# Substitutions in a minibinder against an XRE family transcriptional regulator

The surface that this minibinder covered on its target, an XRE family transcriptional regulator, was a patch of helix and loop with a tryptophan and a glutamate side by side. Around them lay serines, an isoleucine, a tyrosine, an arginine and backbone groups open to hydrogen bonding.

Target sequence: MTDPDDRFGMPDSAFKSARESHGLNSPVFRAGMYVPSRHEVATLSAAKLLPIVVDWMWESPSELIPNNDQISQLRAILLSRPDAAAPEVRELIVACEDYLKV

Starting binder, 86 residues: HLLLRRREGETEEERRFRERLEELLAEGINDIDDIFDELREEGYSRRERAMVILIYLRYLLDESRSPDAREELRELIRKYERRRRQ

This is the structural model for those sequences.
Amino acid sequence: MTDPDDRFGMPDSAFKSARESHGLNSPVFRAGMYVPSRHEVATLSAAKLLPIVVDWMWESPSELIPNNDQISQLRAILLSRPDAAAPEVRELIVACEDYLKV
Amino acid sequence: HLLLRRREGETEEERRFRERLEELLAEGINDIDDIFDELREEGYSRRERAMVILIYLRYLLDESRSPDAREELRELIRKYERRRRQ
């Protein structure tokens, strides 16, 4: 059983490095600085998750850009949700699949 | 004042991006994430921002001799190639 508080194995040093690199040049909340936990992916509404996941994929600083393994795990959790058939959860699953194709 | 190498067959769009990158570098904005953020503030699309970053990453790769640094740069190039195709 994977730790529900885990953020897909993103090391604390990557967050520290990203915050130090961008704290002076960015608003307090720079897009893509938030990586959801496994628990959050499993339980948050799709409406709350979608901007978090999209920003992580496409706006994150170099240190936090997700690799394919991380997005594959995110997709697996979404597929395991009781509401995986809901259109808004399907949108997230498709976003993961599109990320993984290239 | 850094002048980046023109690629053979450079399009007008690519020339504009290379020239903007040269300006940012001349201003001392040389961190790739800072460049990405500055271009976002200027209204560049995600694709356009990635294209500018790739010009810089290719330059850095051409200048790098360390195998570890080159592998890190290749990884970044793969990541920004994905962003370009969106």
């Amino acid at each position: 059983m994977t730790d529900p508080d885990d953020r897909f194995g993103m090391p604390d040093s990557a967050f520290k490095s990203a915050r130090e690199s961008h704290g002076l040049n960015s608003p307090v909340f720079r897009a893509g600085m938030y990586v959801p936990s496994r628990h959050e992916v499993a339980t948050l509404s799709a409406a709350k998750l979608l901007p978090i996941v999209v920003d992580w994929m496409w706006e994150s600083p170099s240190e936090l850009i997700p690799n394919n393994d991380q997005i594959s795990q995110l997709r697996a959790i979404l597929l395991s949700r009781p509401d995986a058939a809901a259109p808004e959860v399907r949108e997230l699953i498709v976003a993961c699949e599109d990320y993984l194709k290239v | 004042h850094l002048l980046l190498r023109r690629r053979e067959g450079e399009t007008e769009e690519e020339r504009r991006f290379r020239e903007r990158l040269e300006e940012l570098l001349a201003e001392g904005i040389n961190d790739i994430d800072d460049i990405f953020d500055e271009l976002r503030e200027e209204g560049y699309s995600r694709r356009e921002r990635a294209m500018v970053i790739l010009i810089y990453l290719r330059y850095l790769l051409d200048e790098s001799r360390s195998p570890d640094a080159r592998e890190e740069l290749r990884e970044l190039i793969r990541k920004y190639e994905r962003r370009r195709r969106q």

All structures and outcomes described here were predicted by computation, and none was verified by experiment.

From binder helix 2, D33 met target S62, D37 paired with target R30, and R40 with target E59. Helix 3 also directed R46 and R49 at target E59, while helix 4 laid K79, Y80, R82 and R83 across target W58, I65 and Y99.

Each mutant was built on and compared with the best design so far, called the reference. Its substitutions, all in the binder, were carried forward only if it outperformed that reference.

## R46L/R83W

R46L/R83W underperformed the starting design by a wide margin in silico. R46 had formed a salt bridge with target E59, and R83 had hydrogen-bonded to the backbone of target M57, W58 and S60. Hydrophobic replacements probably could not reproduce these polar contacts, and the mutant had no reliable placement.

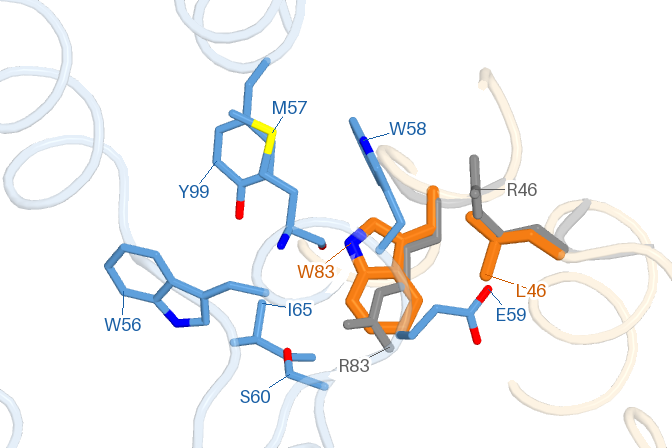
R83W and R46L overlaid on the reference pose near target W58, E59 and S60, with old side chains gray, new ones orange and target residues blue. Dashes in these pictures mark polar contacts in a single prediction; the description keeps to bonds found in a majority of the models.

## Y80Q/R85M

With Y80Q/R85M, computed binding went down sharply. In helix 4, Y80 had rested against target I65, whereas R85 only grazed target V102. Loss of the aromatic packing was a plausible cause, though the new contacts could not be determined.

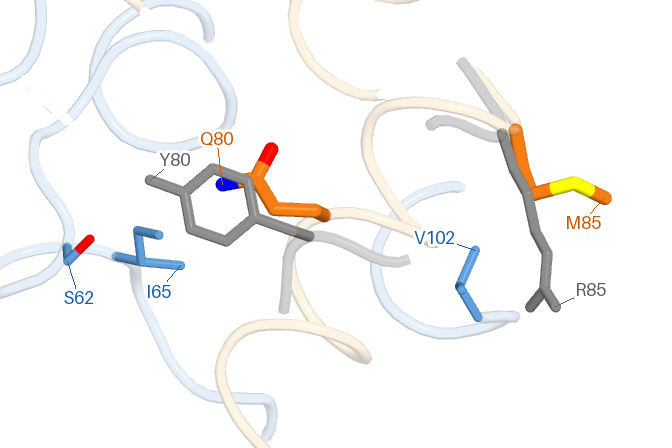
Y80Q and R85M with target S62, I65 and V102.

## R40E/L76A

The R40E/L76A mutant was predicted to bind far worse. R40 had sat near the like charge of target R30 while pairing with target E59. Glutamate might have relieved one repulsion only to create another, and shortening L76, which brushed target S62, might have loosened helix 4. No dependable complex emerged to test either idea.

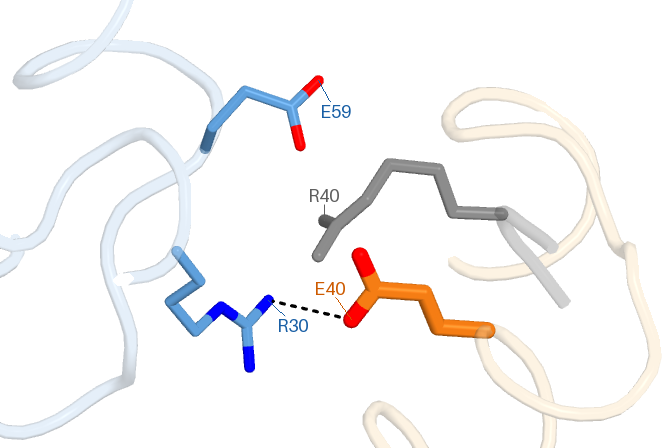
R40E with target R30 and E59.

## D37Y/Y56F

D37Y/Y56F outperformed the starting design in silico and became the reference. Position 37 gave up its salt bridge to target R30 but still packed against it, perhaps because an aromatic ring suits arginine's flat, charged end. Position 56, in helix 3, made no lasting target contact before or after, and binder R83 lost its backbone bond to target M57. Both substitutions were carried forward, their separate contributions unknown.

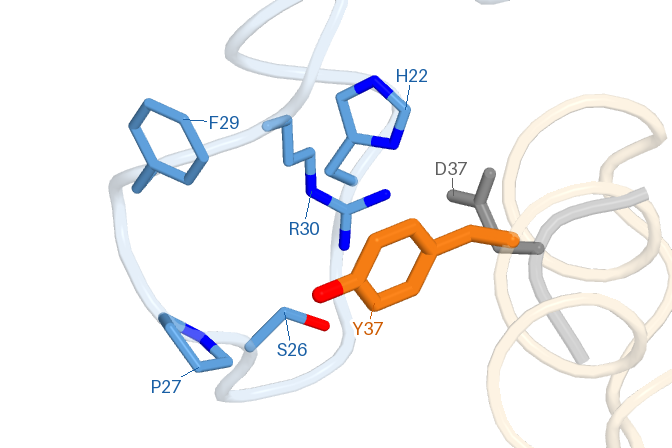
D37Y with target H22, F29 and R30.

## D31Y/R83L

Under D31Y/R83L, the modelled interface deteriorated severely. Loop residue D31 had scarcely reached target S21, but R83 had bonded to the backbone of target W58 and S60. A leucine side chain cannot donate hydrogen bonds, which may partly explain why no convincing pose remained.

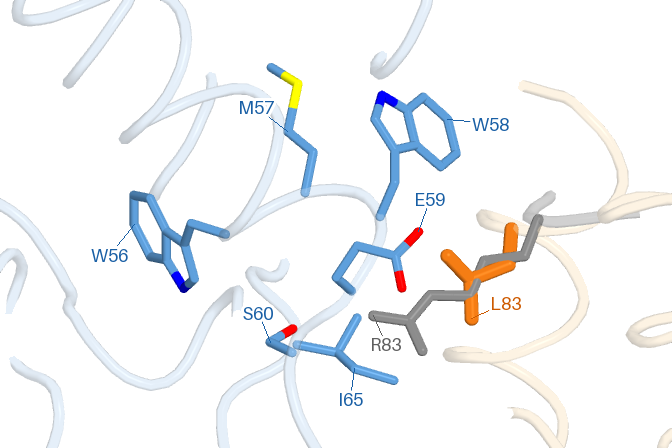
R83L overlaid on the reference pose beside target W58, S60 and I65.

## L76F/Y80A

L76F/Y80A sent computed binding steeply down. In this reference, Y80 both lay against target I65 and hydrogen-bonded to target S62. Alanine removed the ring and hydroxyl, and extra bulk at nearby position 76 apparently did not compensate, leaving the binder's placement uncertain.

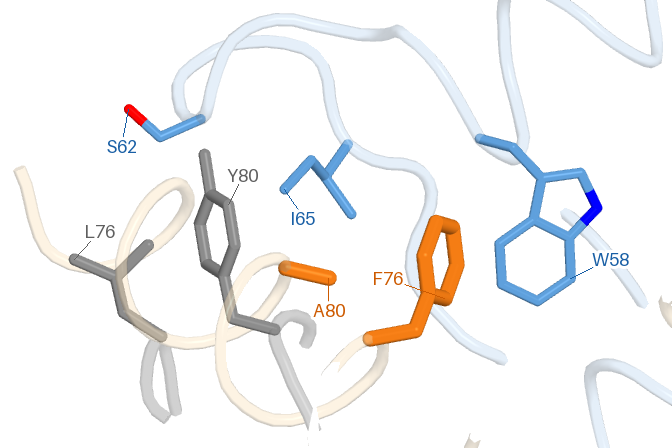
Y80A and L76F with target W58, S62 and I65.

## I32F/D34L/R40D/R82K

The combination I32F/D34L/R40D/R82K greatly underperformed in silico. I32 had skimmed target S62, D34 had bonded to target H22, and R40 had paired with target E59. R82 had hydrogen-bonded to target N68 and Y99, a network that lysine might not span despite its charge. Without a trustworthy pose, no single cause stood out.

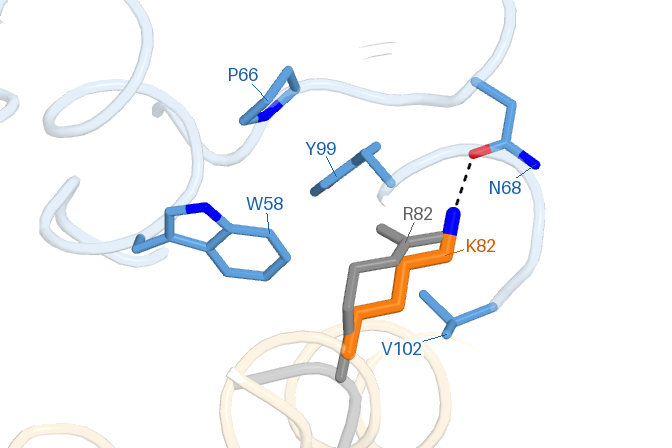
R82K with target W58, N68 and Y99.

## D33N/R46V/L76F/R83Q

For D33N/R46V/L76F/R83Q, much worse binding was predicted. D33 had hydrogen-bonded to the side chain and backbone of target S62, close to the negative target E63. Any relief from neutralizing it was perhaps outweighed by altered hydrogen bonding or by the loss of the arginines beside target W58 and E59. The new geometry was unresolved.

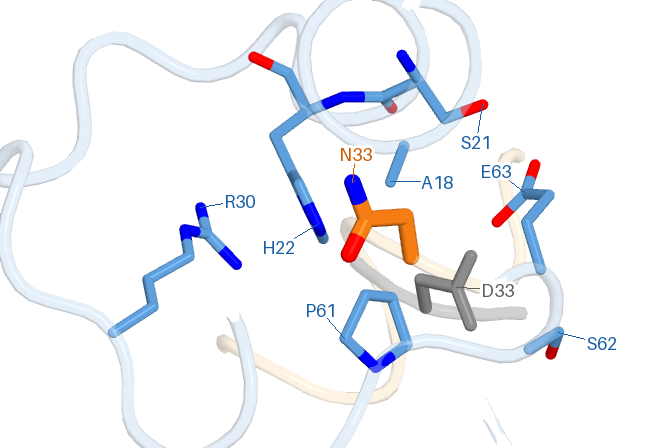
D33N overlaid on the reference pose near target P61, S62 and E63.

## D34E/R46H/R49S/R85Y

After D34E/R46H/R49S/R85Y, the modelled interface deteriorated drastically, with no clear docking arrangement. R46 and R49 had each formed a salt bridge with target E59, which a mostly neutral histidine and a short serine were unlikely to replace. D34E also lengthened the partner of target H22, while R85 had held no persistent contact.

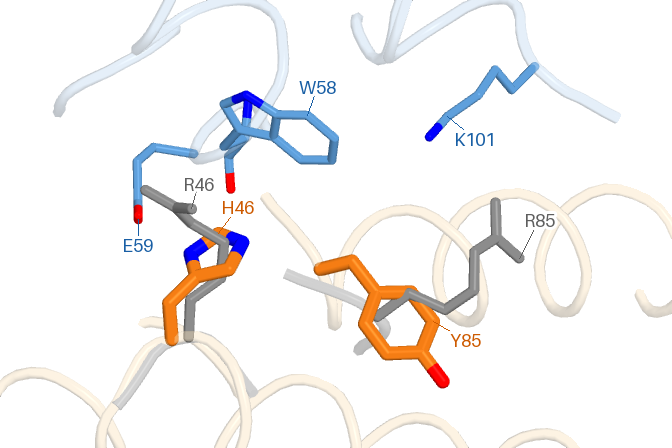
R85Y and R46H superimposed on the reference pose with target W58, E59 and K101.

## D33L/D34N/Y80Q/R83H

With D33L/D34N/Y80Q/R83H, computed binding fell a long way. Every replaced residue had made hydrogen bonds: D33 and Y80 to target S62, D34 to target H22, and R83 to target W58 and S60. Disturbing helices 2 and 4 together may be why the binder could not be placed reliably.

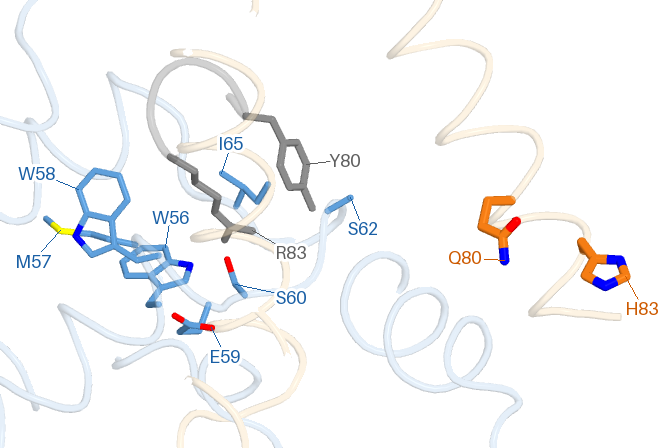
R83H and Y80Q overlaid on the reference pose near target W58, S60, S62 and I65.

## R40D/R83W

R40D/R83W underperformed heavily in silico. An acid replaced a salt-bridge partner of target E59, and a rigid indole replaced the arginine that reached the target backbone. Repulsion and poor fit were both possible, but the predicted structure was too uncertain to tell.

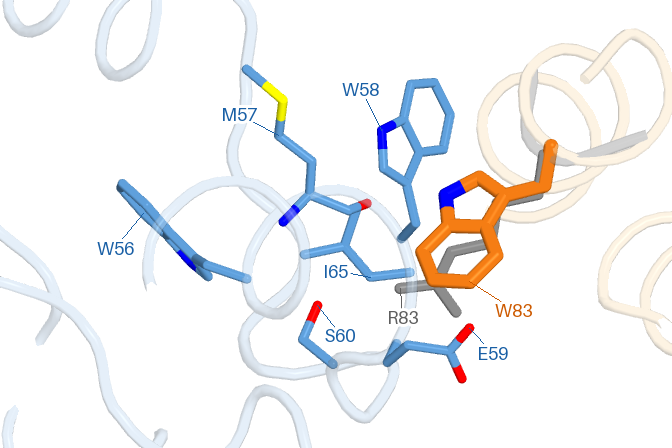
R83W superimposed on the reference pose beside target W58, E59 and S60.

## D33E/Y37E/K79E/R82E

The D33E/Y37E/K79E/R82E mutant was expected to bind much worse, and its position was ill defined. The original side chains had met target S62, R30, I65 and Y99, respectively. Besides changing their shapes, the glutamates made the binder considerably more negative, probably a poor match for a patch containing target E59 and E63.

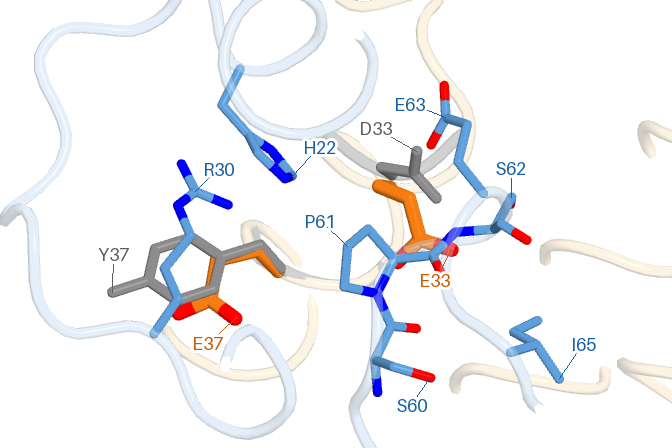
D33E and Y37E overlaid on the reference pose with target R30, S62 and E63.

## Y80E/R82N

Y80E/R82N made the modelled interface deteriorate greatly. Y80 had covered target I65, and R82 had lain against target W58 and Y99. The smaller polar replacements likely offered less reach and packing surface, although no credible complex was available to show it.

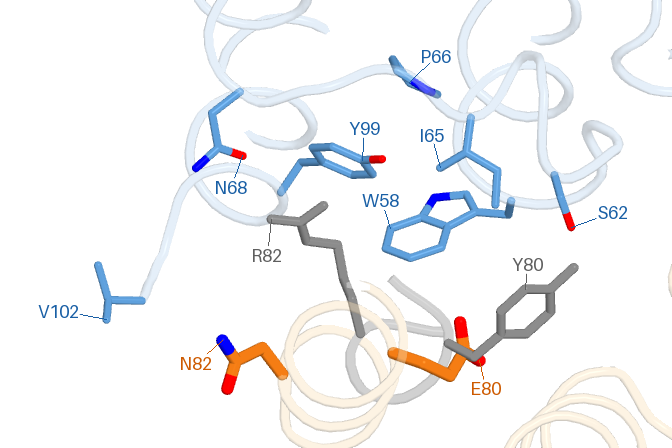
R82N and Y80E overlaid on the reference pose near target W58, I65, N68 and Y99.

## D33Y/D34V/F36V/K79Q

For D33Y/D34V/F36V/K79Q, computed binding dropped sharply. Helix 2 lost the carboxylates that had bonded to target S62 and H22, along with a ring that lightly touched target W58 and E59. K79 had leaned on target I65. Losing the hydrogen bonds may have contributed, but the mutant's own contacts were indeterminate.

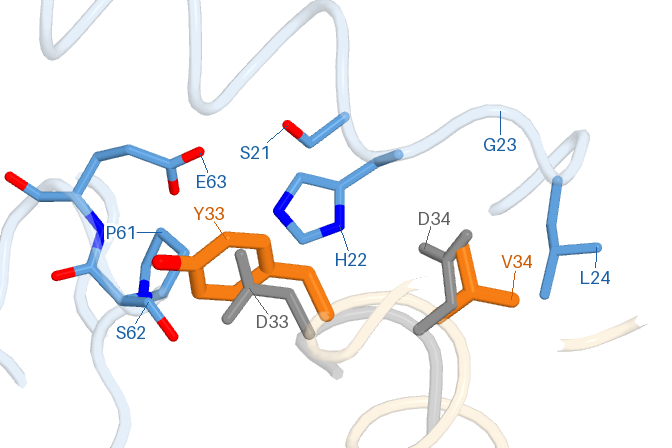
D33Y and D34V superimposed on the reference pose with target H22, P61 and S62.

## L2I/F36W/R40K/L73I

With L2I/F36W/R40K/L73I, the modelled interface improved, and this mutant became the reference. Where F36 had made only glancing contact, W36 packed against target E59 and hydrogen-bonded to it, something an indole NH can do and a phenyl ring cannot. K40 preserved the salt bridge to the same glutamate.

Binder positions 2 and 73 had no stable target contact in either design. Elsewhere, binder I32 settled against target S62, while Y80 lost its hydrogen bond to that serine. The tryptophan offered an attractive explanation, but it was not tested alone, and all four substitutions were carried forward.

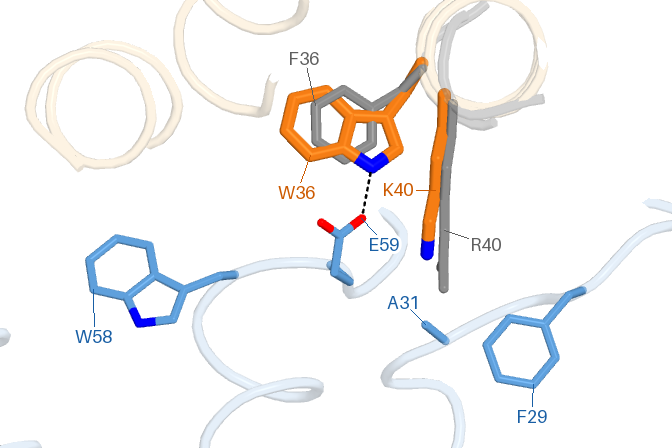
R40K and F36W with target F29, A31, W58 and E59.

## D33E/K40Y/L76F/R82F

D33E/K40Y/L76F/R82F was predicted to bind far worse than the new reference. Tyrosine removed a charge facing target E59, phenylalanine could not supply the hydrogen bonds from R82 to target N68 and Y99, and D33E lengthened a partner of target S62. Any of these might have contributed to the lack of a settled pose.

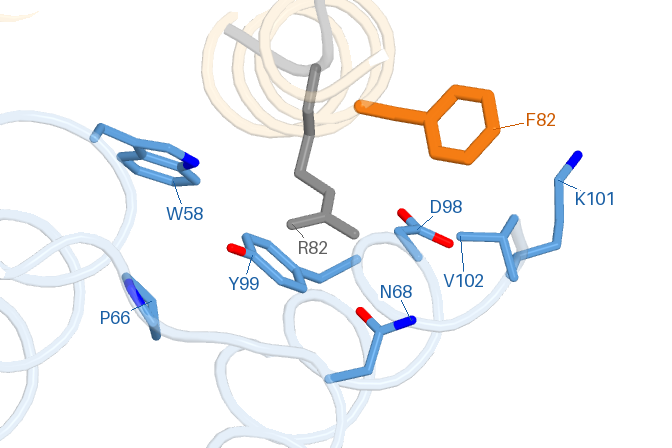
R82F with target W58, N68 and Y99.

## Y37V/K79R/R83Y/Q86E

The Y37V/K79R/R83Y/Q86E mutant strongly underperformed in silico, and the binder shifted on the target. V37 met target V28 and F29 instead of R30. Y83 bonded to the backbone of target M57 rather than W58 and S60, R79 added a backbone bond to target S62, and position 86 lost contact with target W58.

Binder W36 left target E59 for F29, and R49 lost its salt bridge to that glutamate. The new contacts apparently did not repay the losses, some of which fell on residues that had not been substituted.

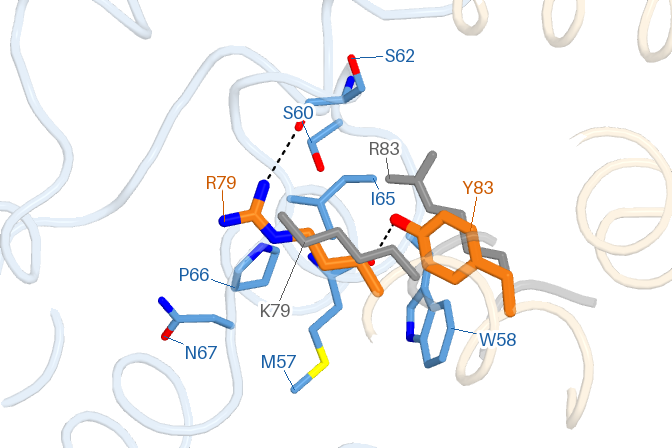
R83Y and K79R with target M57, W58, S62 and I65.

## D34N/K40N/R83Y/R85I

Following D34N/K40N/R83Y/R85I, computed binding went far down. In this reference D34 paired with target R30 and K40 with target E59, salt bridges that neutral asparagines cannot form. Replacing R83 probably added to the damage, whereas R85 had no regular partner to lose. The bound arrangement remained in doubt.

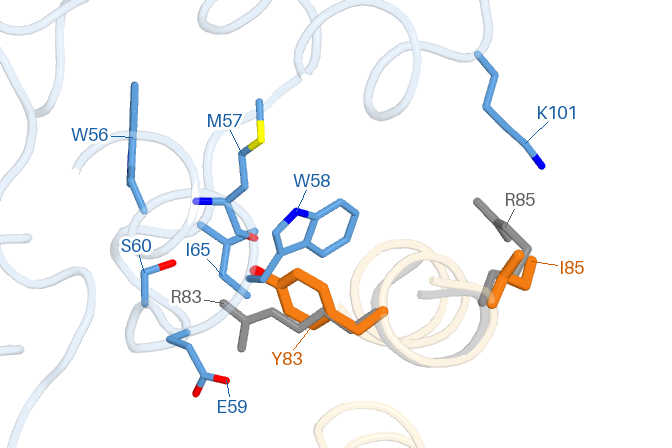
R83Y and R85I overlaid on the reference pose near target W58, S60 and K101.

## R46K/R82Y

R46K/R82Y was predicted to bind much worse, so the reference stood. Lysine kept the charge with which R46 had engaged target E59, but lacked the flat guanidinium that may have suited target W58. Tyrosine probably could not reproduce the bonds from R82 to target N68 and Y99. No firm pose distinguished these possibilities.

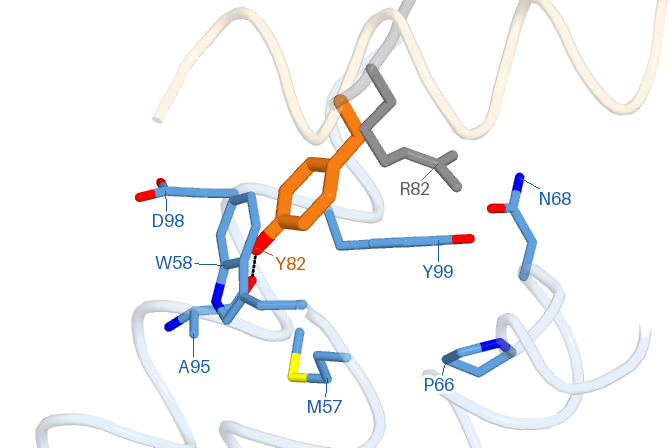
R82Y with target W58, N68 and Y99.

## The resulting design and the target's preferences

The best design carried L2I/F36W/D37Y/R40K/Y56F/L73I. It was predicted to bind far better than the starting design, with a confidently modelled interface.

Final binder sequence: HILLRRREGETEEERRFRERLEELLAEGINDIDDIWYELKEEGYSRRERAMVILIFLRYLLDESRSPDAREEIRELIRKYERRRRQ

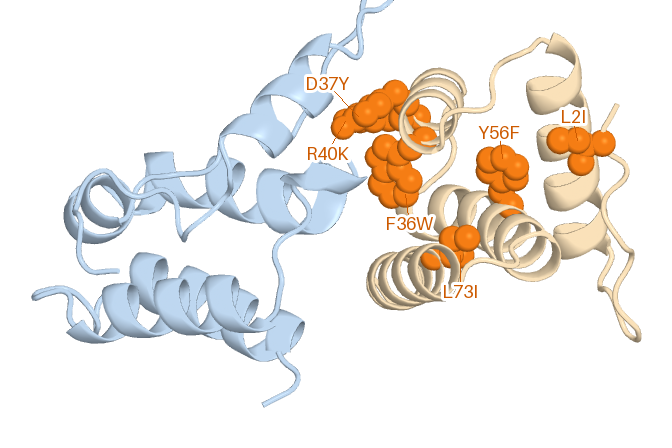
The whole final complex, with the target pale blue, the binder pale orange and side chains that differ from the start as orange spheres.

The predictions favored surrounding target E59 with positive side chains at binder positions 40, 46 and 49, joined by a hydrogen-bonding tryptophan at 36. On helix 4, they favored arginine at 82, against target W58, N68 and Y99, and at 83, reaching the backbone of target W58 and S60. Binder K79 and Y80 supplied a long side chain and an aromatic ring over target I65. On helix 2, the preferred design had I32 and the short acid D33 at target S62, with D34 and the aromatic Y37 at target R30.

The predictions disfavored acids at binder position 40 and every mutant that replaced D33, D34, R46, L76, K79, Y80, R82, R83 or R85, even conservatively. Because substitutions always came in groups, some of these, especially the peripheral R85, may have been bystanders. Overall, the modelled target favored a binder that kept its charged and hydrogen-bonding contacts around target W58 to S62 while adding aromatic packing from helix 2.